# Nanobody mutations against N-(5'-phosphoribosyl)anthranilate isomerase

The target was N-(5'-phosphoribosyl)anthranilate isomerase from Selenomonadaceae.

Target sequence: MLVKICGIKTNEAADAVVEGNGDFLGMIFVKGRKRYLDPGLAEGISSKHKSIKKVGVFLDEDLERVNTIADFTCIDYVQLHGHESAEYASKIGLPVIKAFRWHDDFDVEAINKYPCEIVLIESFNKKTNGGTGEVFNWHEAAKEIKMIKKPVLIAGGITEDNIFELKELFPDDNIGVDVSSSLEINNCKSPEKIRSFLKKSKGI

Starting nanobody, numbered sequentially along the chain: QVQLQESGGGLVQPGGSLRLSCAASGSVSLILFEGWYRQPPGKQREWVATIAKPGVLLYADSVKGRFAISRDNAKNTVYLQMNDLKPEDTAVYYCNARTETSRSWGQGTQVTVSS

Backbone model:
Amino acid sequence: MLVKICGIKTNEAADAVVEGNGDFLGMIFVKGRKRYLDPGLAEGISSKHKSIKKVGVFLDEDLERVNTIADFTCIDYVQLHGHESAEYASKIGLPVIKAFRWHDDFDVEAINKYPCEIVLIESFNKKTNGGTGEVFNWHEAAKEIKMIKKPVLIAGGITEDNIFELKELFPDDNIGVDVSSSLEINNCKSPEKIRSFLKKSKGI
Amino acid sequence: QVQLQESGGGLVQPGGSLRLSCAASGSVSLILFEGWYRQPPGKQREWVATIAKPGVLLYADSVKGRFAISRDNAKNTVYLQMNDLKPEDTAVYYCNARTETSRSWGQGTQVTVSS
Repeated sequence: MLVKICGIKTNEAADAVVEGNGDFLGMIFVKGRKRYLDPGLAEGISSKHKSIKKVGVFLDEDLERVNTIADFTCIDYVQLHGHESAEYASKIGLPVIKAFRWHDDFDVEAINKYPCEIVLIESFNKKTNGGTGEVFNWHEAAKEIKMIKKPVLIAGGITEDNIFELKELFPDDNIGVDVSSSLEINNCKSPEKIRSFLKKSKGI
Repeated sequence: QVQLQESGGGLVQPGGSLRLSCAASGSVSLILFEGWYRQPPGKQREWVATIAKPGVLLYADSVKGRFAISRDNAKNTVYLQMNDLKPEDTAVYYCNARTETSRSWGQGTQVTVSS
């Protein structure tokens, strides 16, 4: 199972991802977001952690600025988390992860045609009375997600407690996870939570 | 090999301005990124600003809108214009140049912002 740990802002958190054999380390370049990381700090993290694939996350950013930040910070993948067109994505100088929201009108054919290496699916994580929408969203989405012909990362609400249920829905080794907020204490990435999650998720 | 020489540091009152200069020599055609870092008293060195080819400018959030990085290609010199200076801007400022394979640092220039 591929595991991406996102929202990394410190060397200590990055160390935990590497030590736990995480597949991707995510750094967020979306200004105004809680987990935003200055490009100079990201470059510092990259220089100390060359053995792991690093992902820079962007949202509807200027193309030249994306490619420059990617070069400066020495990331390996660009994650496009907005409404970036296929034409825009084709002009990115690195492998692309493209995020799509799951919804009832989910267009698998358009997703398969999008010029990206990896598809990220955000489950809509609205809590409702009497349960978690995450489990229902995965179950409802499973048939359509299995039709995607690229590696897929499932994001939104992933924890140590529900990752086995996700694996049962998607027994194919091409399904991975993207995890962020559940690994935080007081809005800061916890190295101990990262290690614990990776021990469990990489063990399955 | 890239050699870097900073100048322009000094003592200034809060709200004042300074312009730092960094002259580059040697293999200057190999430079991909030039920029400024600073080390406040008792703290780790932190990134301030970077100018990239083809001239895209990157700033730390703490200085955006107050500092401006620029380059004079004829002189192989990068500038940091620092406006609206605050006591927390007090630091040794280091110029940096990065090629595909190496980094070069200047010796540092002291900036002190106090009344």

All structures here were modelled, and every effect on binding is a prediction rather than a measurement.

## Trial 1

The binder received two mutations, phenylalanine 33 to tryptophan in CDR1 and arginine 103 to serine in CDR3. Phe33 had rested against target Asp71 and Phe72, while Arg103 had formed a salt bridge with target Glu43.

The variant was predicted to bind far worse than the starting design, and no reliable complex emerged. The larger ring may have crowded the interface, and serine could not supply a salt bridge, but the two effects could not be separated.

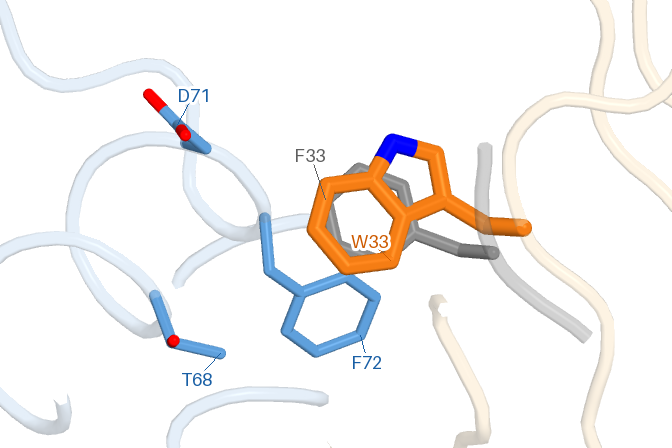
Phenylalanine 33 to tryptophan beside target Thr68, Asp71 and Phe72, with the old side chain gray, the new one orange and target residues blue. Here and below, any dashes link polar atoms that lie close in one sampled model; the text goes by what most predictions agree on, which may be fewer bonds.

## Trial 2

A single mutation, phenylalanine 33 to serine, replaced the binder ring that lay against target Asp71 and Phe72.

Predicted affinity fell sharply, and the binder could not be placed with confidence. A small polar side chain probably could not cover Phe72 as the aromatic ring had.

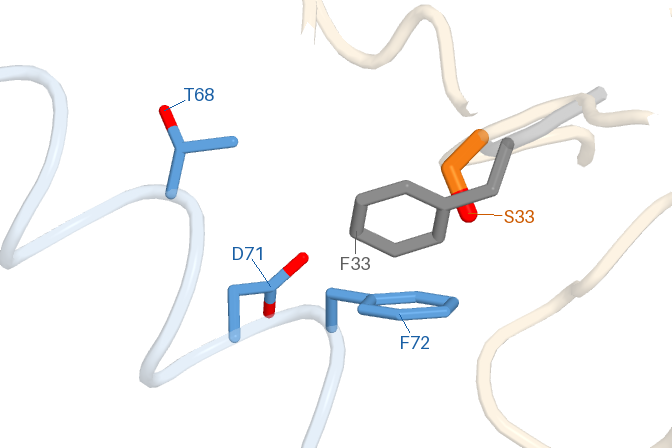
Phenylalanine 33 to serine, with target Thr68, Asp71 and Phe72.

## Trial 3

Phenylalanine 33 to glycine was paired with leucine 57 to glutamate in the binder's CDR2. Phe33 had contacted target Asp71 and Phe72, and the backbone of Leu57 had hydrogen-bonded to target Arg65.

This design was predicted to bind much worse, with no dependable pose. Given the serine result, losing the ring could have been enough, although the glutamate's contribution remained unknown.

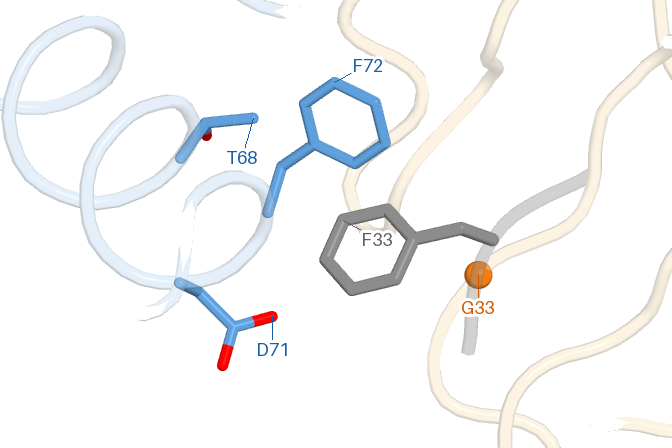
Phenylalanine 33 to glycine, with target Thr68, Asp71 and Phe72.

## Trial 4

The mutation leucine 58 to valine shortened a binder CDR2 side chain that packed against Ile69 and Phe72 on a target helix.

Predicted affinity dropped steeply, and the binding arrangement became uncertain. Valine is also hydrophobic, but it branches close to the backbone and may have been unable to reach this patch.

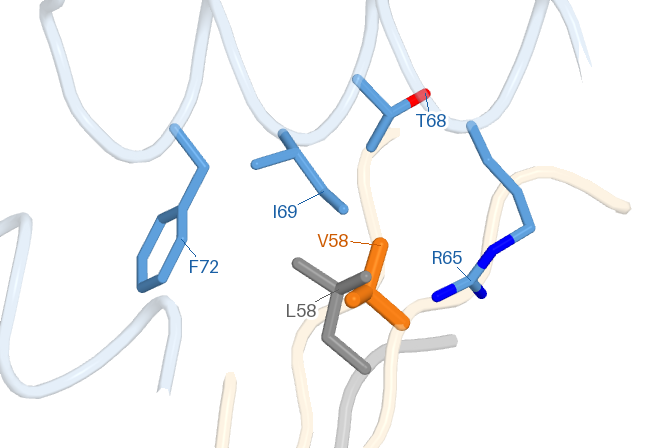
Leucine 58 to valine, with target Arg65, Thr68, Ile69 and Phe72.

## Trial 5

This trial changed threonine 50 to leucine in the binder's CDR2, where the threonine had sat against target Phe72.

The variant was predicted to bind far worse. Leu50 still touched Phe72, but binder Leu58 no longer did. The added bulk may have disturbed the way neighbouring side chains shared that ring.

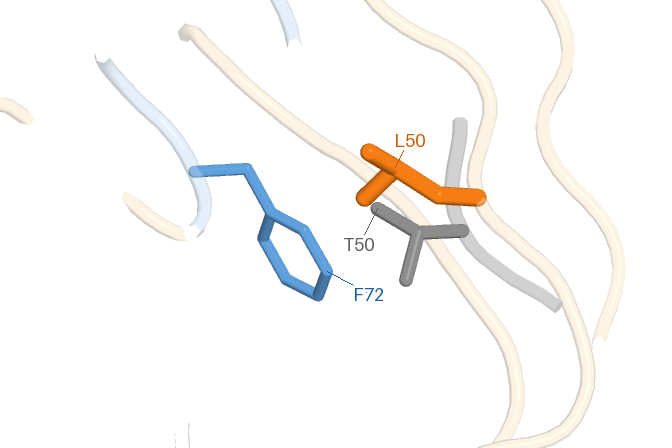
Threonine 50 to leucine, with target Phe72.

## Trial 6

Arginine 103 to histidine altered the binder's salt-bridge partner for target Glu43.

Predicted affinity was essentially unchanged, and the starting sequence remained the best design so far. His103 only grazed Glu43, suggesting that the salt bridge added little, perhaps because water competes well for such charges.

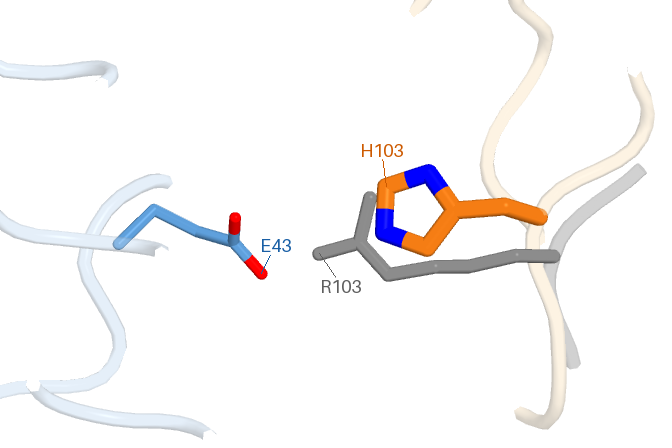
Arginine 103 to histidine, with target Glu43.

## Trial 7

Threonine 50 to proline and leucine 58 to phenylalanine were introduced together in the binder. Both original residues had touched target Phe72, and Leu58 had also met Ile69.

The pair was predicted to bind much worse and gave no trustworthy complex. Proline may have distorted the strand, or the new ring may have fitted poorly; neither could be singled out.

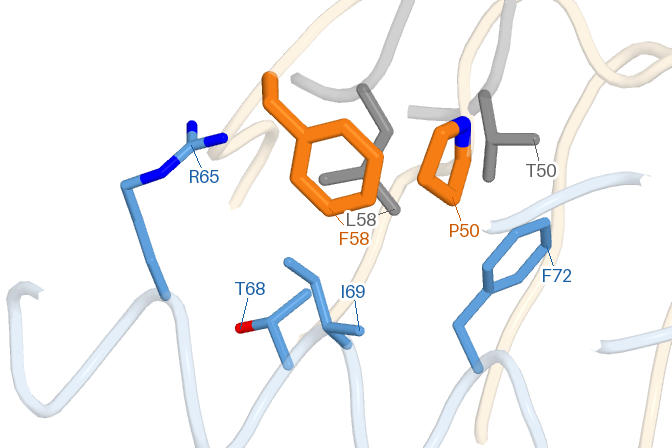
Leucine 58 to phenylalanine and threonine 50 to proline, with target Arg65, Thr68, Ile69 and Phe72.

## Trial 8

The binder's CDR2 received lysine 53 to arginine and leucine 58 to methionine. Lys53 had made no persistent contact with the target, whereas Leu58 had packed against target Ile69 and Phe72.

Predicted affinity rose, and this variant became the best design so far, carrying both mutations forward. Arg53 likewise lacked a lasting contact, while Met58 kept Phe72 and exchanged Ile69 for target Pro39. Methionine's flexible, unbranched chain may have suited this space, but neither mutation was tested alone.

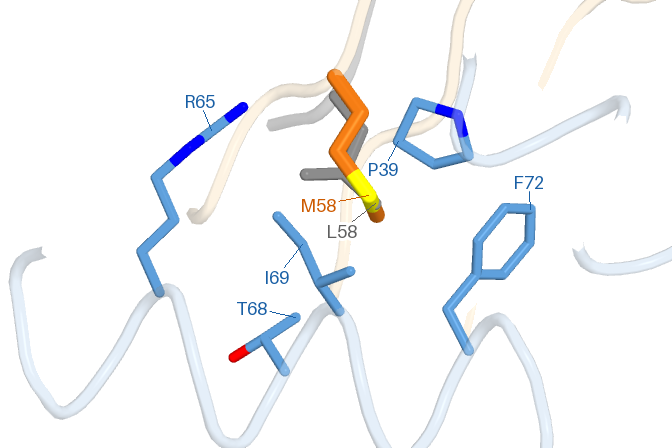
Leucine 58 to methionine, with target Pro39, Arg65, Thr68, Ile69 and Phe72.

## Trial 9

Arginine 98 to methionine was made in the binder's CDR3. Arg98 had formed a salt bridge with target Glu43, hydrogen-bonded to the backbone of target Asp71 and Phe72, and leaned against Phe72.

The variant was predicted to bind worse than the best design so far. Met98 retained only the packing against Phe72. Methionine resembles arginine's nonpolar stem but lacks its charged, hydrogen-bonding tip, which probably accounted for the loss.

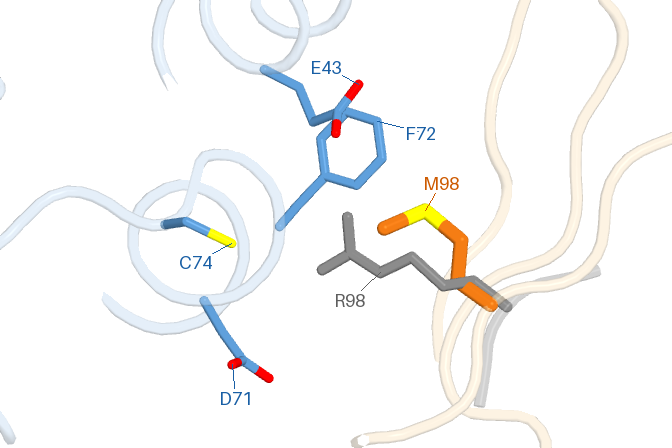
Arginine 98 to methionine, with target Glu43, Asp71, Phe72 and Cys74.

## Trial 10

The mutation valine 56 to glutamate placed a charge in the binder's CDR2, where valine had contacted target Glu64 and Thr68.

Predicted affinity fell a long way. Glu56 packed against target Arg65 and Thr68 and even formed a salt bridge with Arg65. That gain may have been outweighed by the cost of stripping water from a carboxylate and bringing it near the acidic Glu64.

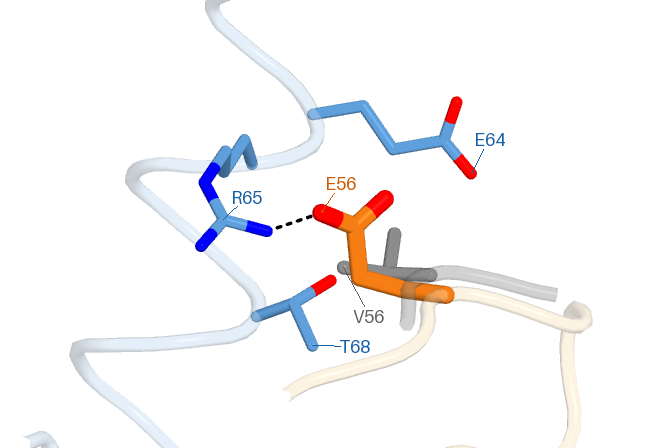
Valine 56 to glutamate, with target Glu64, Arg65 and Thr68.

## Trial 11

Leucine 57 to tyrosine was combined with arginine 98 to tryptophan. Binder Leu57 had bonded to target Arg65 through its backbone, and binder Arg98 had engaged target Glu43, Asp71 and Phe72.

The design was predicted to bind far worse, and its pose could not be established. Tryptophan was unlikely to reproduce arginine's polar contacts, though the tyrosine may also have contributed.

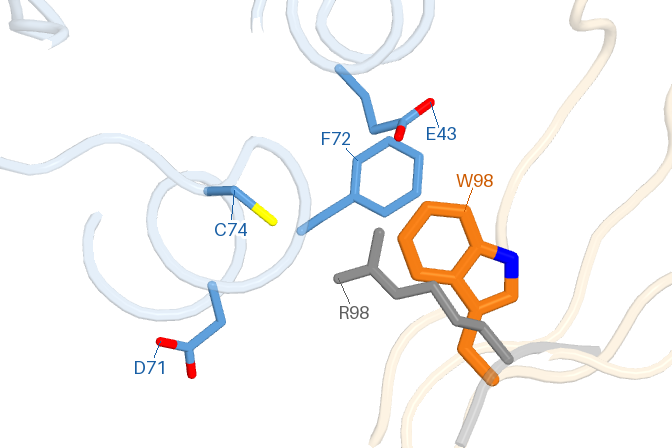
Arginine 98 to tryptophan, with target Glu43, Asp71, Phe72 and Cys74.

## Trial 12

The binder mutations were methionine 58 to tyrosine and arginine 98 to isoleucine. Met58 had lain against target Pro39 and Phe72, while Arg98 had reached target Glu43, Asp71 and Phe72.

A large fall in predicted affinity followed, without a credible bound structure. Both mutations replaced flexible side chains beside Phe72 with stiffer ones, and isoleucine offered no polar tip, so either could have been responsible.

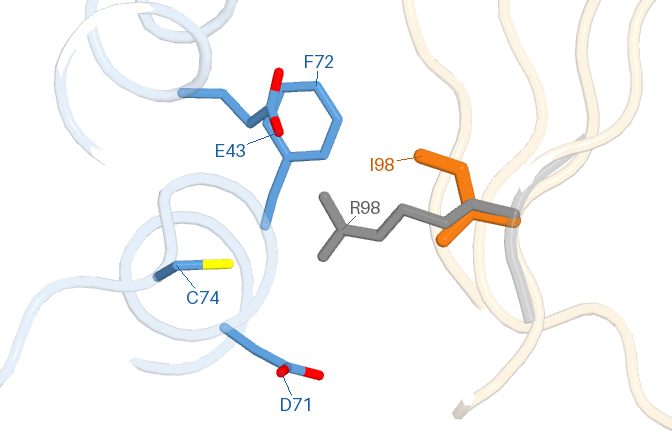
Arginine 98 to isoleucine, with the variant superimposed on the earlier design's pose beside target Glu43, Asp71, Phe72 and Cys74.

## Trial 13

Methionine 58 to tyrosine was next tested alone, at the binder position touching target Pro39 and Phe72.

It too was predicted to bind far worse and yielded no reliable pose. Tyrosine was therefore sufficient for a large predicted loss, possibly because a rigid ring ending in a hydroxyl fitted badly into a confined, mostly nonpolar space.

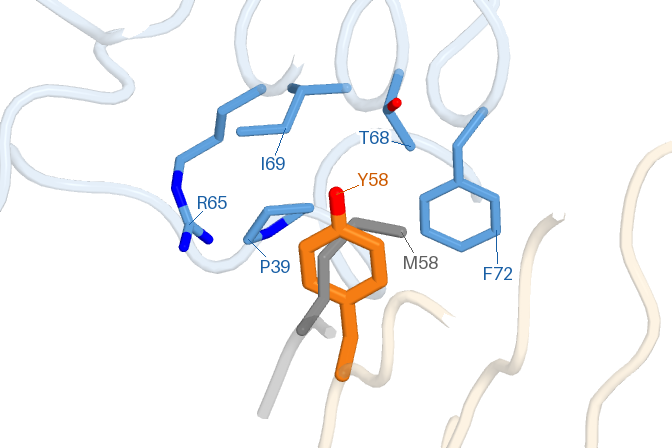
Methionine 58 to tyrosine, with target Pro39, Arg65, Thr68, Ile69 and Phe72.

## Trial 14

Proline 54 to asparagine changed a binder CDR2 residue that, in the best design so far, only brushed target Glu64 and Thr68.

The variant was predicted to bind better and became the best design so far. Asn54 packed against Glu64 and hydrogen-bonded to Thr68. Its neutral amide probably suited this polar stretch of helix, and removing proline may also have let the loop adjust.

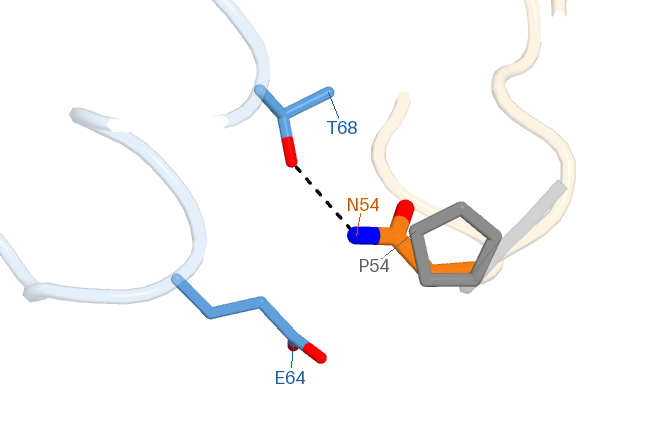
Proline 54 to asparagine, with target Glu64 and Thr68.

## Trial 15

Methionine 58 to phenylalanine again replaced the binder side chain that met target Pro39 and Phe72.

Predicted affinity fell. Phe58 kept those contacts and added target Arg65, Thr68 and Ile69, but binder Trp47 lost its contact with Pro39. The ring seemed to gain its wider reach at a neighbour's expense, so touching more residues did not imply a better fit.

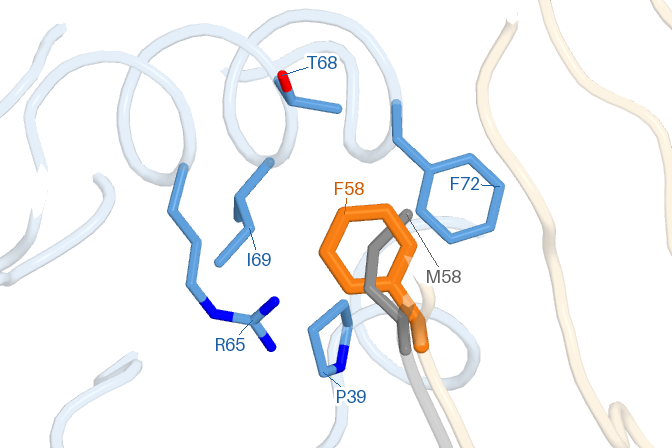
Methionine 58 to phenylalanine, with target Pro39, Arg65, Thr68, Ile69 and Phe72.

## Trial 16

Arginine 103 to tyrosine replaced the binder residue that was ion-paired with target Glu43.

The variant was predicted to bind about as well as the best design so far and was not carried forward. Tyr103 hydrogen-bonded to Glu43, and binder Asp61 gained a contact with target Tyr36. As with histidine, the result suggested that a positive charge here was dispensable.

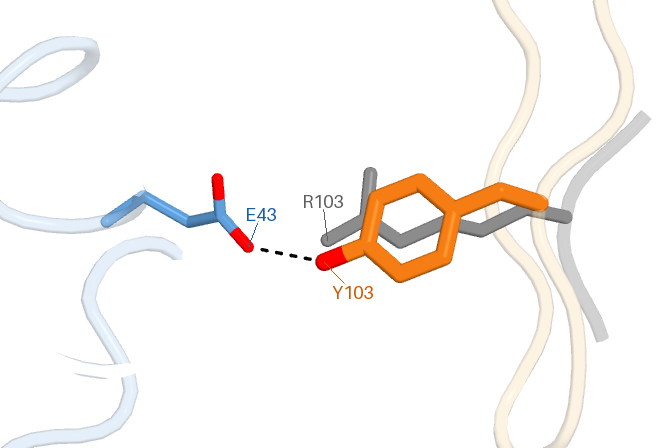
Arginine 103 to tyrosine, with target Glu43.

## Trial 17

Leucine 57 to phenylalanine and tyrosine 59 to lysine were made in the binder's CDR2. The Leu57 backbone had hydrogen-bonded to target Arg65, and Tyr59 had only skimmed target Asp38.

Predicted affinity stayed about level, and neither mutation was kept. Phe57 preserved the backbone bond, Lys59 remained marginal to Asp38, and binder Asp61 again picked up target Tyr36. The pair was probably tolerated because neither side chain contributed much to the interface.

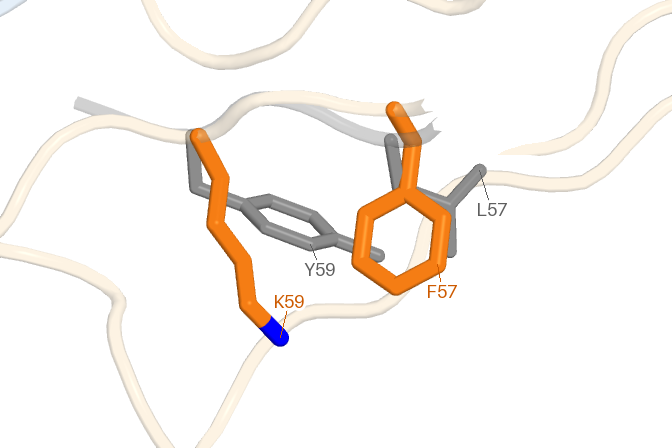
Leucine 57 to phenylalanine and tyrosine 59 to lysine, with no target residue near enough to be drawn.

## The final design and what the target wants

The best design overall came from trial 14 and carried lysine 53 to arginine, proline 54 to asparagine and leucine 58 to methionine. It was predicted to bind far better than the starting nanobody, with a confidently modelled interface.

Final sequence: QVQLQESGGGLVQPGGSLRLSCAASGSVSLILFEGWYRQPPGKQREWVATIARNGVLMYADSVKGRFAISRDNAKNTVYLQMNDLKPEDTAVYYCNARTETSRSWGQGTQVTVSS

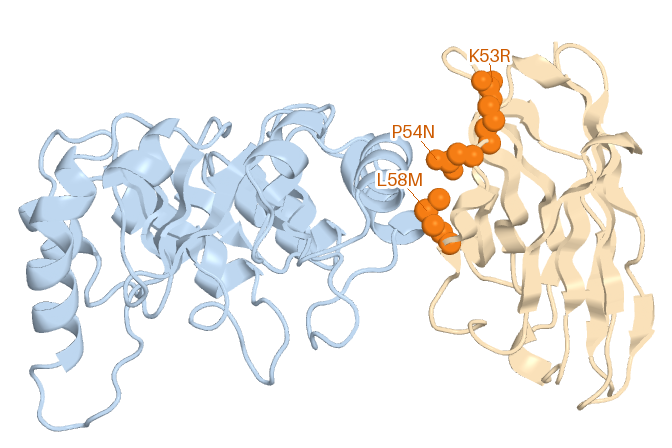
The final complex, with the target pale blue, the binder pale orange and side chains that differ from the start as orange spheres.

The predictions favored a close fit around target Phe72, which was contacted by binder Phe33, Trp47, Thr50, Met58 and Arg98. They supported phenylalanine at 33, a compact threonine at 50, and a flexible, medium-sized hydrophobic residue at 58, where the best design had methionine. Framework Trp47 also covered target Asp38, Pro39 and Gly40, but was never varied.

Among the binder's polar contacts, the predictions favored asparagine at 54 for target Thr68 and arginine at 98. In the final model, Arg98 kept its bonds to the backbone of Asp71 and Phe72 but not its salt bridge to Glu43, hinting that the backbone bonds mattered more. Binder position 57 bonded to target Arg65 through its backbone, and position 103 tolerated histidine or tyrosine.

The predictions argued against losing the binder's ring at 33, adding bulk at 50, replacing valine with an acidic residue at 56, using valine or an aromatic ring at 58, and removing the polar tip at 98. Preserving the packing around Phe72 appeared to matter more than adding a salt bridge or extra contacts.